# Tuning an antibody against an Acetobacter LprI-like domain

A phenylalanine sits on a helix of this target, among prolines, a leucine and acidic side chains, with a short glycine-containing loop nearby. The target is the lysozyme inhibitor LprI-like N-terminal domain-containing protein from Acetobacter, and the binder was an antibody Fv. All structures and binding effects here came from computation rather than experiment.

Target sequence: MHLQQTVQNIQEKMPGSHLEQLQQMEKTWVLYKNSFCDAEYALYDGASGGPPAHFACLEALTRHHEDELKTTYGRYLD

Starting antibody: VH: EVQLVESGGGLVQPGGSLRLSCAASGYTISDALNNWVRQAPGKGLEWVGMIVDYLFYDRYNQKFKDRFTISVDKSKNTLYLQMNSLRAEDTAVYYCARFPLRRDDSEPDYWGQGTLVTVSS VL: DIQMTQSPSSLSASVGDRVTITCRASKTISNYLAWYQQKPGKAPKLLIYSASSLQSGVPSRFSGSGSGTDFTLTISSLQPEDFATYYCQQYNRTPYTFGQGTKVEIK

Co-folded model of the target and the binder:
Amino acid sequence: MHLQQTVQNIQEKMPGSHLEQLQQMEKTWVLYKNSFCDAEYALYDGASGGPPAHFACLEALTRHHEDELKTTYGRYLD
Amino acid sequence: EVQLVESGGGLVQPGGSLRLSCAASGYTISDALNNWVRQAPGKGLEWVGMIVDYLFYDRYNQKFKDRFTISVDKSKNTLYLQMNSLRAEDTAVYYCARFPLRRDDSEPDYWGQGTLVTVSS
Amino acid sequence: DIQMTQSPSSLSASVGDRVTITCRASKTISNYLAWYQQKPGKAPKLLIYSASSLQSGVPSRFSGSGSGTDFTLTISSLQPEDFATYYCQQYNRTPYTFGQGTKVEIK
């Protein structure tokens, strides 16, 4: 899982005219992911898998997001 | 061997700013659960916040909201705590600490030695 | 926020005594509780994680018990090197929170 590197690679290669939209989308996605995984974790009130399950949610959404970026922005990746 | 070394503490006036550093060796700081914990003189431990850099996840003790920011510089394998609008009650030893992400195995905590921040006029 | 209340705030005991420290959470934290030992001028040292699991390298005289809201650290036979302040810490949810500490003094 390499989301940081994937985002950095895309930003280095894409036209500056589109960079602002990418950056705004990334900020929004981070807020969504963190809020979603916190909300999901709160449903179990510590009775689920605990911290491992919380971080697994964060990992899963981060992997899915990286896959979406590779599909959408693949033209900017080596 | 895992080591964490804090630096950047010192004397600062109220309203001032200070950036603390925590240099990590023996692990990749971006891949771990990294924390700042502080301890005022003669007082107990207080969690400041954490970052899991590779997951773009951070959380803060709400007491410090908007004044303190945690960040990672991957190229230097270093954790930072940027402290702004400092107050006398922020006087403390600041520790950086690496906790296991899942804490369901035998991975230990690692703590630095601490760095003293004194806020006084 | 989940508040952690330790008791007692301090105690004195002799070498060889059984020492019990309690920690109460304001909300259930399941078993996501750690116990730390801290000596003056040093960083905290993890003793117990997951309420009852002994950290590697920690003497077997230390044990932890409890789940939910009520937790106990026990030192079965106090040794001179156990003079320290002990903290419980919950890691069920952020903000992670510590108890106020229990200072253990050797008579």
């Amino acid at each position: 899982m390499h989301l940081q590197q994937t985002v950095q690679n895309i930003q280095e290669k894409m036209p500056g005219s589109h960079l602002e939209q990418l950056q705004q989308m990334e900020k929004t996605w981070v807020l969504y992911k963190n809020s979603f995984c916190d909300a999901e974790y709160a449903l179990y009130d510590g009775a689920s898998g605990g911290p491992p399950a919380h971080f697994a949610c964060l990992e899963a959404l981060t992997r899915h997001h990286e896959d979406e970026l590779k599909t959408t922005y693949g033209r900017y990746l080596d | 061997e895992v080591q964490l070394v804090e630096s950047g503490g010192g004397l600062v006036q109220p309203g001032g700013s200070l950036r603390l550093s925590c240099a990590a060796s023996g692990y990749t700081i971006s891949d771990a659960l990294n924390n700042w914990v502080r301890q005022a003189p003669g007082k107990g431990l207080e969690w400041v916040g954490m970052i899991v850099d590779y997951l773009f996840y951070d959380r803060y003790n709400q007491k410090f909201k908007d004044r303190f920011t945690i960040s990672v510089d991957k190229s230097k394998n270093t954790l930072y705590l940027q402290m702004n609008s400092l107050r006398a009650e922020d006087t403390a030893v600041y520790y950086c600490a690496r906790f296991p992400l899942r804490r369901d195995d035998s991975e230990p905590d690692y703590w630095g030695q601490g760095t003293l921040v004194t806020v006084s006029s | 926020d989940i508040q952690m209340t330790q008791s007692p705030s301090s105690l004195s005991a002799s070498v060889g005594d059984r020492v019990t420290i309690t920690c109460r959470a304001s909300k259930t934290i399941s078993n996501y509780l750690a116990w730390y030992q801290q000596k003056p001028g040093k960083a905290p040292k993890l003793l117990i994680y997951s309420a009852s699991s002994l950290q590697s390298g920690v003497p077997s005289r230390f044990s932890g018990s409890g789940s939910g809201t009520d937790f106990t650290l026990t030192i079965s036979s106090l040794q001179p090197e156990d003079f320290a302040t002990y903290y419980c810490q919950q890691y069920n949810r952020t903000p992670y929170t510590f108890g106020q500490g229990t200072k253990v003094e050797i008579k």

HC and LC mark the antibody's heavy and light chains, each numbered sequentially. Residues without a chain label are the target's. Each variant was made from and compared with the parent sequence, meaning the best design up to that point.

## HC L to P at position 55

This mutation was predicted to be very harmful. HC L55 had rested against M1, F55, L58, E59 and T62, with a backbone hydrogen bond to K33. With proline, the antibody could not be placed reliably. Proline lacks a backbone NH and restricts the chain, so it may have distorted the CDR-H2 loop.

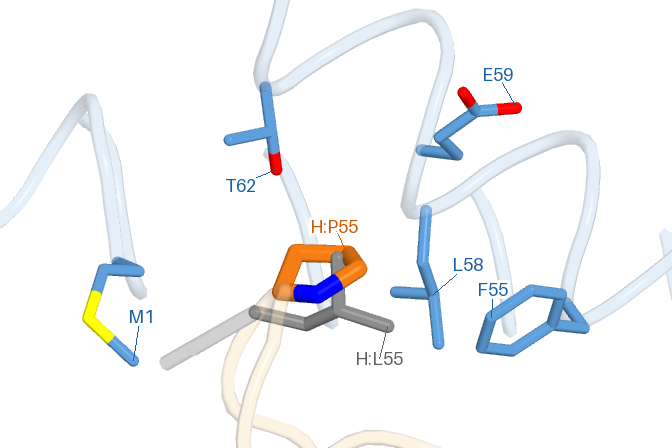
HC L to P at position 55, with the old side chain gray, the new one orange, and target M1, F55, L58, E59 and T62 blue. Only one of the repeated predictions is pictured each time, with dashes for its possible hydrogen bonds; the text follows the consensus of the predictions, so the two can differ.

## LC Y to N at position 32

Asparagine here was predicted to be harmful. LC Y32 had packed against P51 and hydrogen-bonded to the G49 backbone. The replacement kept only the P51 contact, and a small amide probably covered that proline less well than an aromatic ring.

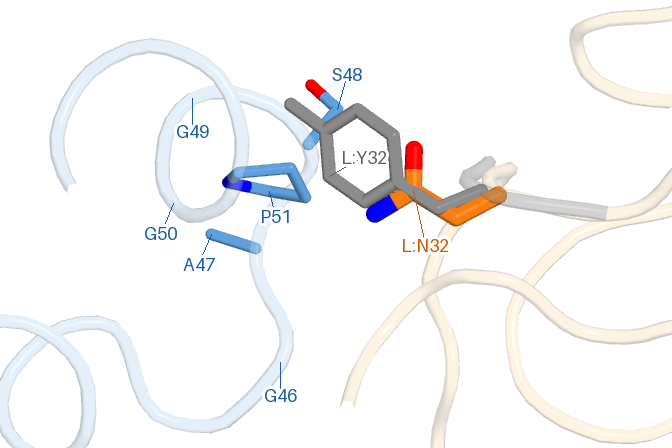
LC Y to N at position 32, beside target G46 through P51.

## HC Y to M at position 54

The predicted effect was harmless, with no gain either. HC Y54 had touched M1 and hydrogen-bonded to E59, whereas methionine only grazed T62. Neither tyrosine contact appeared essential.

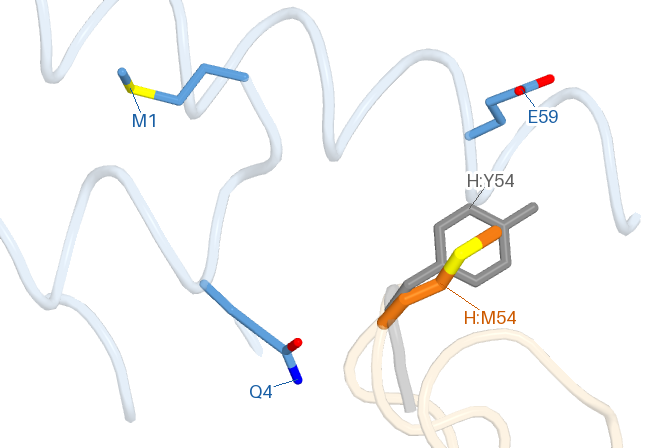
HC Y to M at position 54, with target M1, Q4 and E59.

## HC L to F at position 55

Phenylalanine came out as harmful in the prediction. It kept the K33 bond and contacts with F55, L58 and E59, but lost M1 and T62. Nearby, hydrogen bonds from HC S30 to Q4 and HC F56 to K33 disappeared, suggesting that the bulkier ring shifted its neighbors.

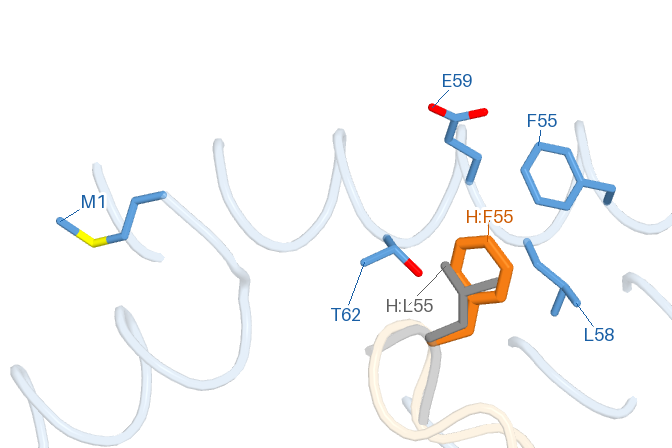
HC L to F at position 55, among target M1, F55, L58, E59 and T62.

## HC Y to F at position 54, HC R to S at position 102, LC T to V at position 28

Together these were predicted to be harmless, leaving the parent sequence in place. HC F54 still met M1 but had no hydroxyl for E59. HC S102 gave up a faint contact with P52, and LC V28 only brushed D45 and G46. Again the E59 bond looked dispensable.

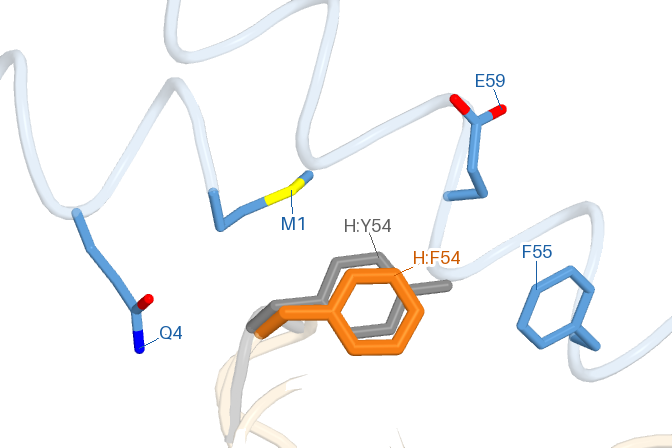
HC Y to F at position 54, with target M1, Q4, F55 and E59.

## HC L to V at position 55, LC Y to N at position 32, LC R to K at position 93

This variant was predicted to be harmful. The shorter HC V55 retained K33, L58 and E59 but no longer reached M1, F55 or T62. LC N32 traded G49 and P51 for a bond to the G46 backbone, and LC K93 lost the arginine's packing against Y41. The asparagine had already been unfavorable alone, so the other mutations' share was unclear.

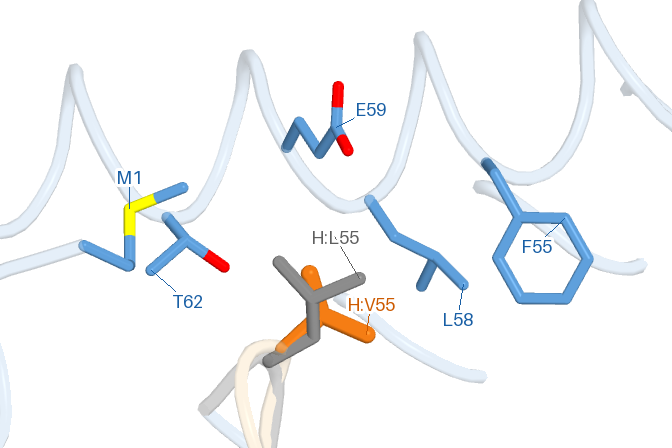
HC L to V at position 55, near target M1, F55, L58, E59 and T62.

## HC L to V at position 33, F to H at position 56, R to L at position 59

The computed effect of this trio was harmful. HC V33 gained a contact with F55, but HC H56 lost L3, W29 and the backbone bond to K33. Uncharged HC L59 could not replace the arginine's salt bridge to D38. Either loss might have contributed.

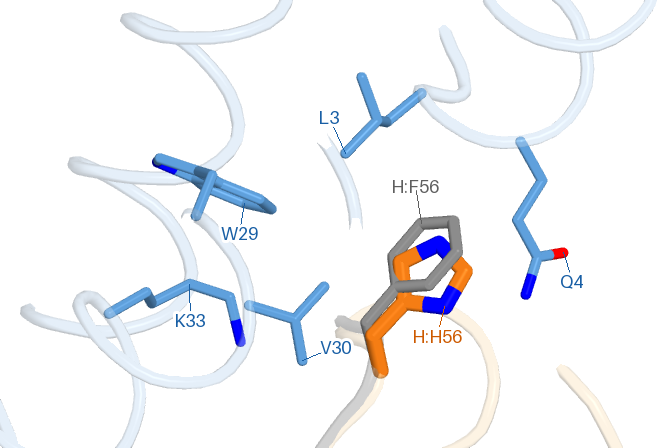
HC F to H at position 56, with target L3, Q4, W29, V30 and K33.

## HC R to G at position 102

Glycine was predicted to be helpful, and it entered the parent sequence. The arginine had only skimmed P52. Glycine lay lightly against P51, P52 and F55, while HC Y57 gained packing against D38. Removing a long side chain, or freeing the backbone, may have let CDR-H3 settle more comfortably.

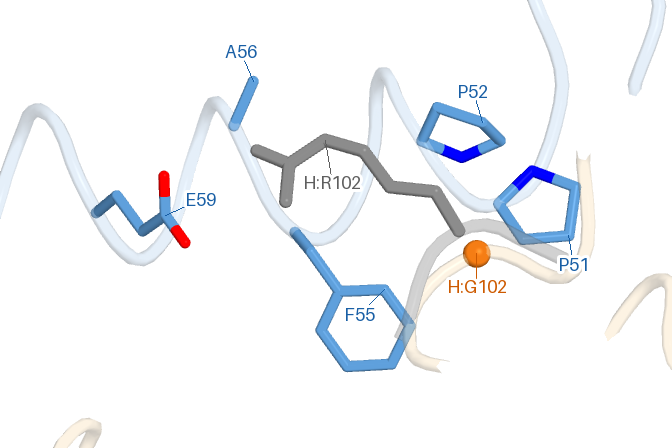
HC R to G at position 102, beside target P51, P52, F55, A56 and E59.

## LC N to Y at position 92

This mutation was modelled as harmless and was not kept. Asparagine had hydrogen-bonded to Y41. Tyrosine preserved the backbone bond, packed against Y41, G46, A47 and P51, and bonded to the G46 and A47 backbones. Losses elsewhere, including a salt bridge between LC R93 and D45, may have offset those gains.

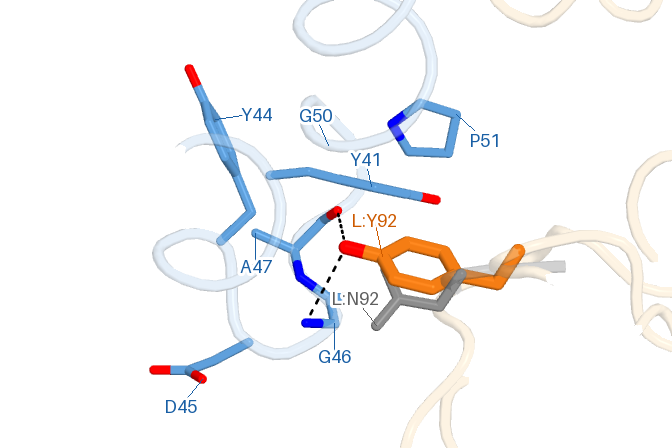
LC N to Y at position 92, with target Y41, D45, G46, A47 and P51.

## LC Y to F at position 32

Removing the hydroxyl was predicted to be harmless, and the parent sequence kept its tyrosine. Phenylalanine lost a hydrogen bond to the G50 backbone but still lay against G50 and P51. Set beside the asparagine result, this suggested that the ring mattered more than the bond.

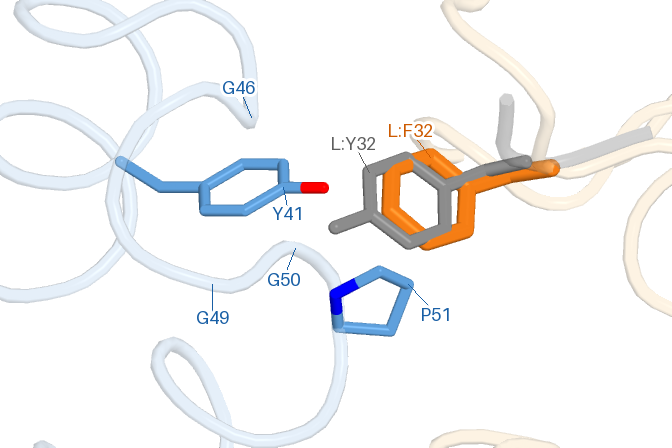
LC Y to F at position 32, near target Y41, G46, G49, G50 and P51.

## HC S to V at position 30, HC Y to N at position 57, LC Y to L at position 91

The combination was predicted to be very harmful, and it yielded no trustworthy binding arrangement. HC Y57 had contacted N34, D38, H54 and L58, with a hydrogen bond to D38. LC Y91 had leaned on P51, while HC S30 hardly reached Q4. Losing the tyrosines was a plausible cause, though none of these mutations was tested alone.

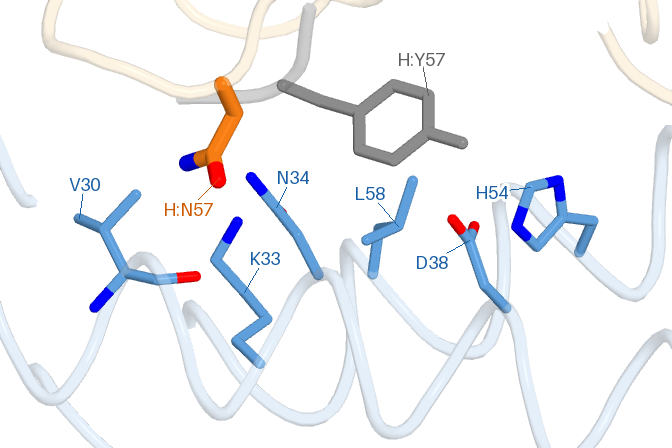
HC Y to N at position 57, laid onto the earlier design's pose, with target N34, D38, H54 and L58.

## HC L to Y at position 55

Tyrosine was predicted to be harmful. It preserved leucine's contacts with K33, L58 and E59 and added a hydrogen bond to E59. However, HC Y54 lost its own E59 bond, and HC Y57 lost packing against D38. As with phenylalanine, a ring here seemed to disturb the surrounding loop.

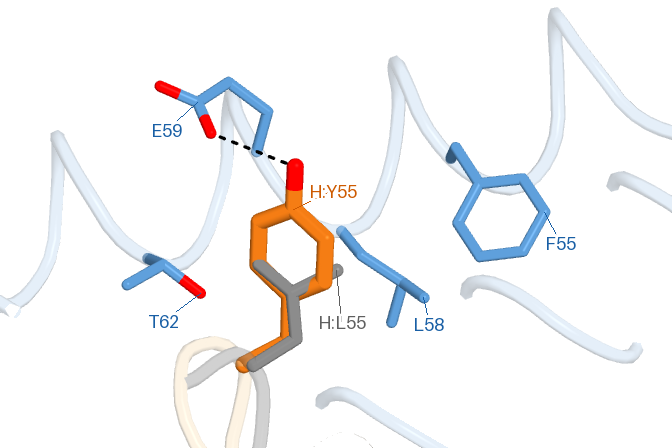
HC L to Y at position 55, with target F55, L58, E59 and T62.

## HC D to P at position 105, LC N to Y at position 92, LC R to Y at position 93

Prediction marked this set as helpful, and all three mutations joined the parent sequence. LC Y92 again spread across Y41, G46, A47 and P51. LC Y93 exchanged the arginine's Y41 packing and D45 salt bridge for a bond to the G46 backbone, while LC S30 and LC Y32 picked up S48. HC position 105 had no stable target contact before or after.

Since LC Y92 alone had been neutral, the gain probably needed at least one of its companions.

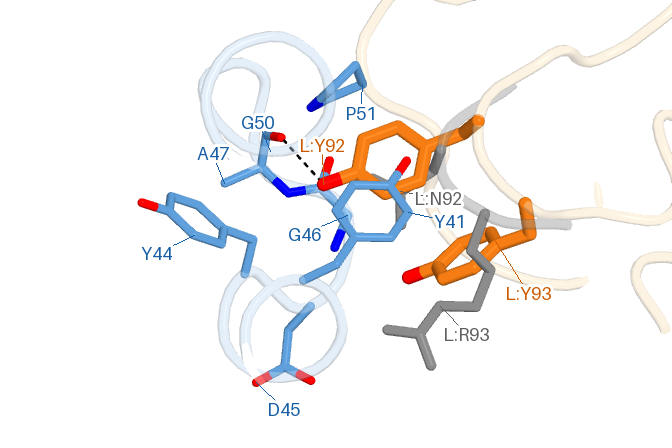
LC N to Y at position 92 and R to Y at position 93, with target Y41, D45, G46, A47 and P51.

## HC F to Q at position 56

Glutamine was predicted to be helpful and was carried forward. It kept Q4, V30 and the backbone bond to N34, but dropped L3, W29 and the K33 bond. HC D53 also lost its bonds to Q4, and HC Y54 left M1. These thinner contacts did not explain the improvement.

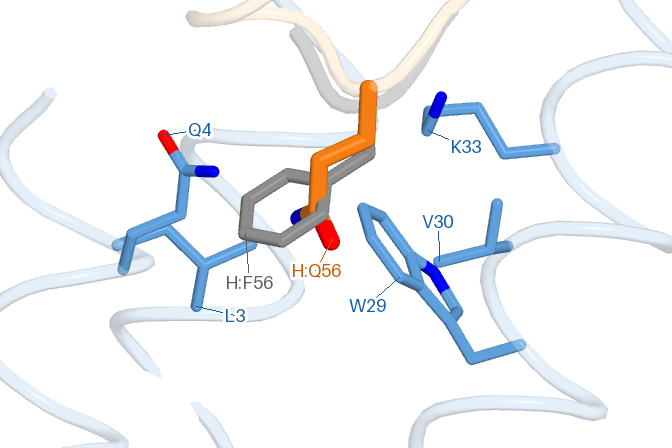
HC F to Q at position 56, beside target L3, Q4, W29, V30 and K33.

## HC Y to K at position 54, Q to W at position 56, R to L at position 59

A very harmful effect was predicted for this variant, and no dependable complex emerged. The mutations removed the side chains bonding to E59 and D38 and put a bulky indole where glutamine had met Q4 and V30. Crowding, the lost salt bridge or both could have been responsible.

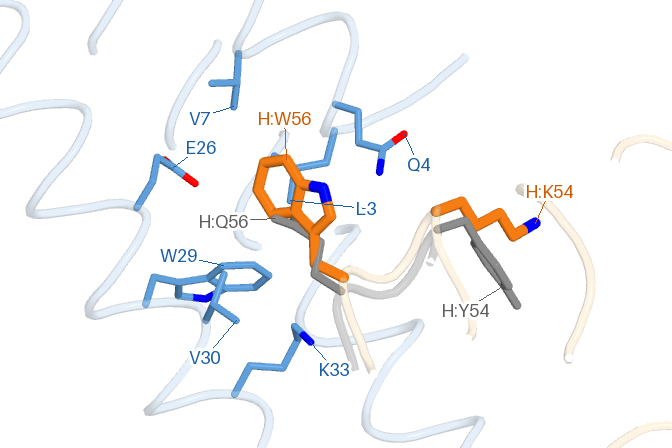
HC Q to W at position 56 and Y to K at position 54, with target L3, Q4, W29, V30 and K33.

## HC L to M at position 55

Methionine was predicted to be very harmful. It retained K33, L58 and E59 and added F55, while across the interface LC S30 lost its backbone bond with G46 and LC Y92 lost hold of A47. The antibody may have shifted, but the contacts did not account for so large a penalty.

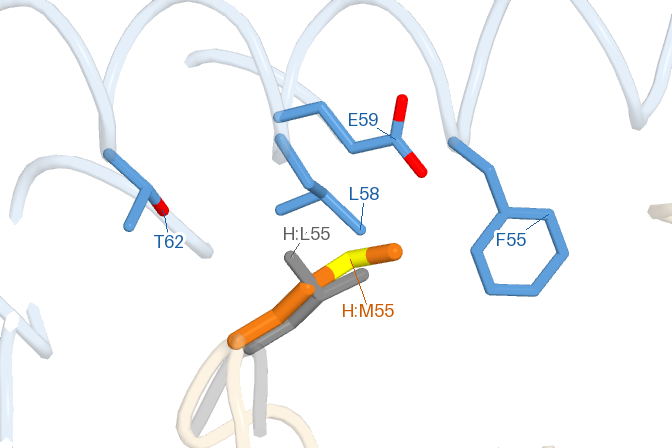
HC L to M at position 55, among target F55, L58, E59 and T62.

## The resulting design

The best design was the variant that introduced HC F to Q at position 56. It also carried HC R to G at position 102, HC D to P at position 105, LC N to Y at position 92 and LC R to Y at position 93. It was predicted to be far better than the starting antibody, with a confidently modelled interface.

Final sequence: VH: EVQLVESGGGLVQPGGSLRLSCAASGYTISDALNNWVRQAPGKGLEWVGMIVDYLQYDRYNQKFKDRFTISVDKSKNTLYLQMNSLRAEDTAVYYCARFPLGRDPSEPDYWGQGTLVTVSS VL: DIQMTQSPSSLSASVGDRVTITCRASKTISNYLAWYQQKPGKAPKLLIYSASSLQSGVPSRFSGSGSGTDFTLTISSLQPEDFATYYCQQYYYTPYTFGQGTKVEIK

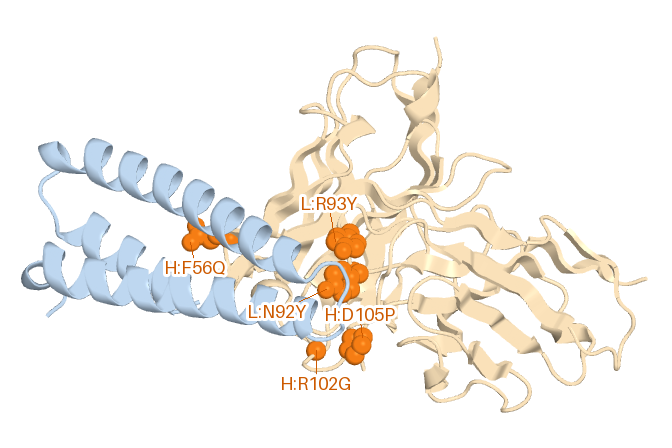
The whole final complex, with the target pale blue, the antibody pale orange, and side chains that differ from the start as orange spheres.

## What this target wants from a binder

Against the helices, the predictions favored leucine at HC position 55, next to L58 and E59. Proline, methionine, phenylalanine and tyrosine each did worse, as did a combination containing valine. They also favored keeping HC Y57 and the positive HC R59 at D38, and LC Y91 at P51, although that evidence came only from combined mutations. HC position 56 preferred polar glutamine to phenylalanine, HC position 102 preferred glycine to arginine, and HC position 54 tolerated nonpolar replacements.

Along the stretch from Y41 to P51, the predictions favored an aromatic ring at LC position 32. Tyrosines at LC positions 92 and 93, which bonded to the target loop's backbone, were favored as a set with HC P105.

The changes to avoid, by these predictions, were replacing HC L55, shrinking LC Y32 to a small amide, and combinations that stripped away the partners of D38. Extra contacts alone were a poor reason to keep a mutation, because gains at one position often came with losses elsewhere.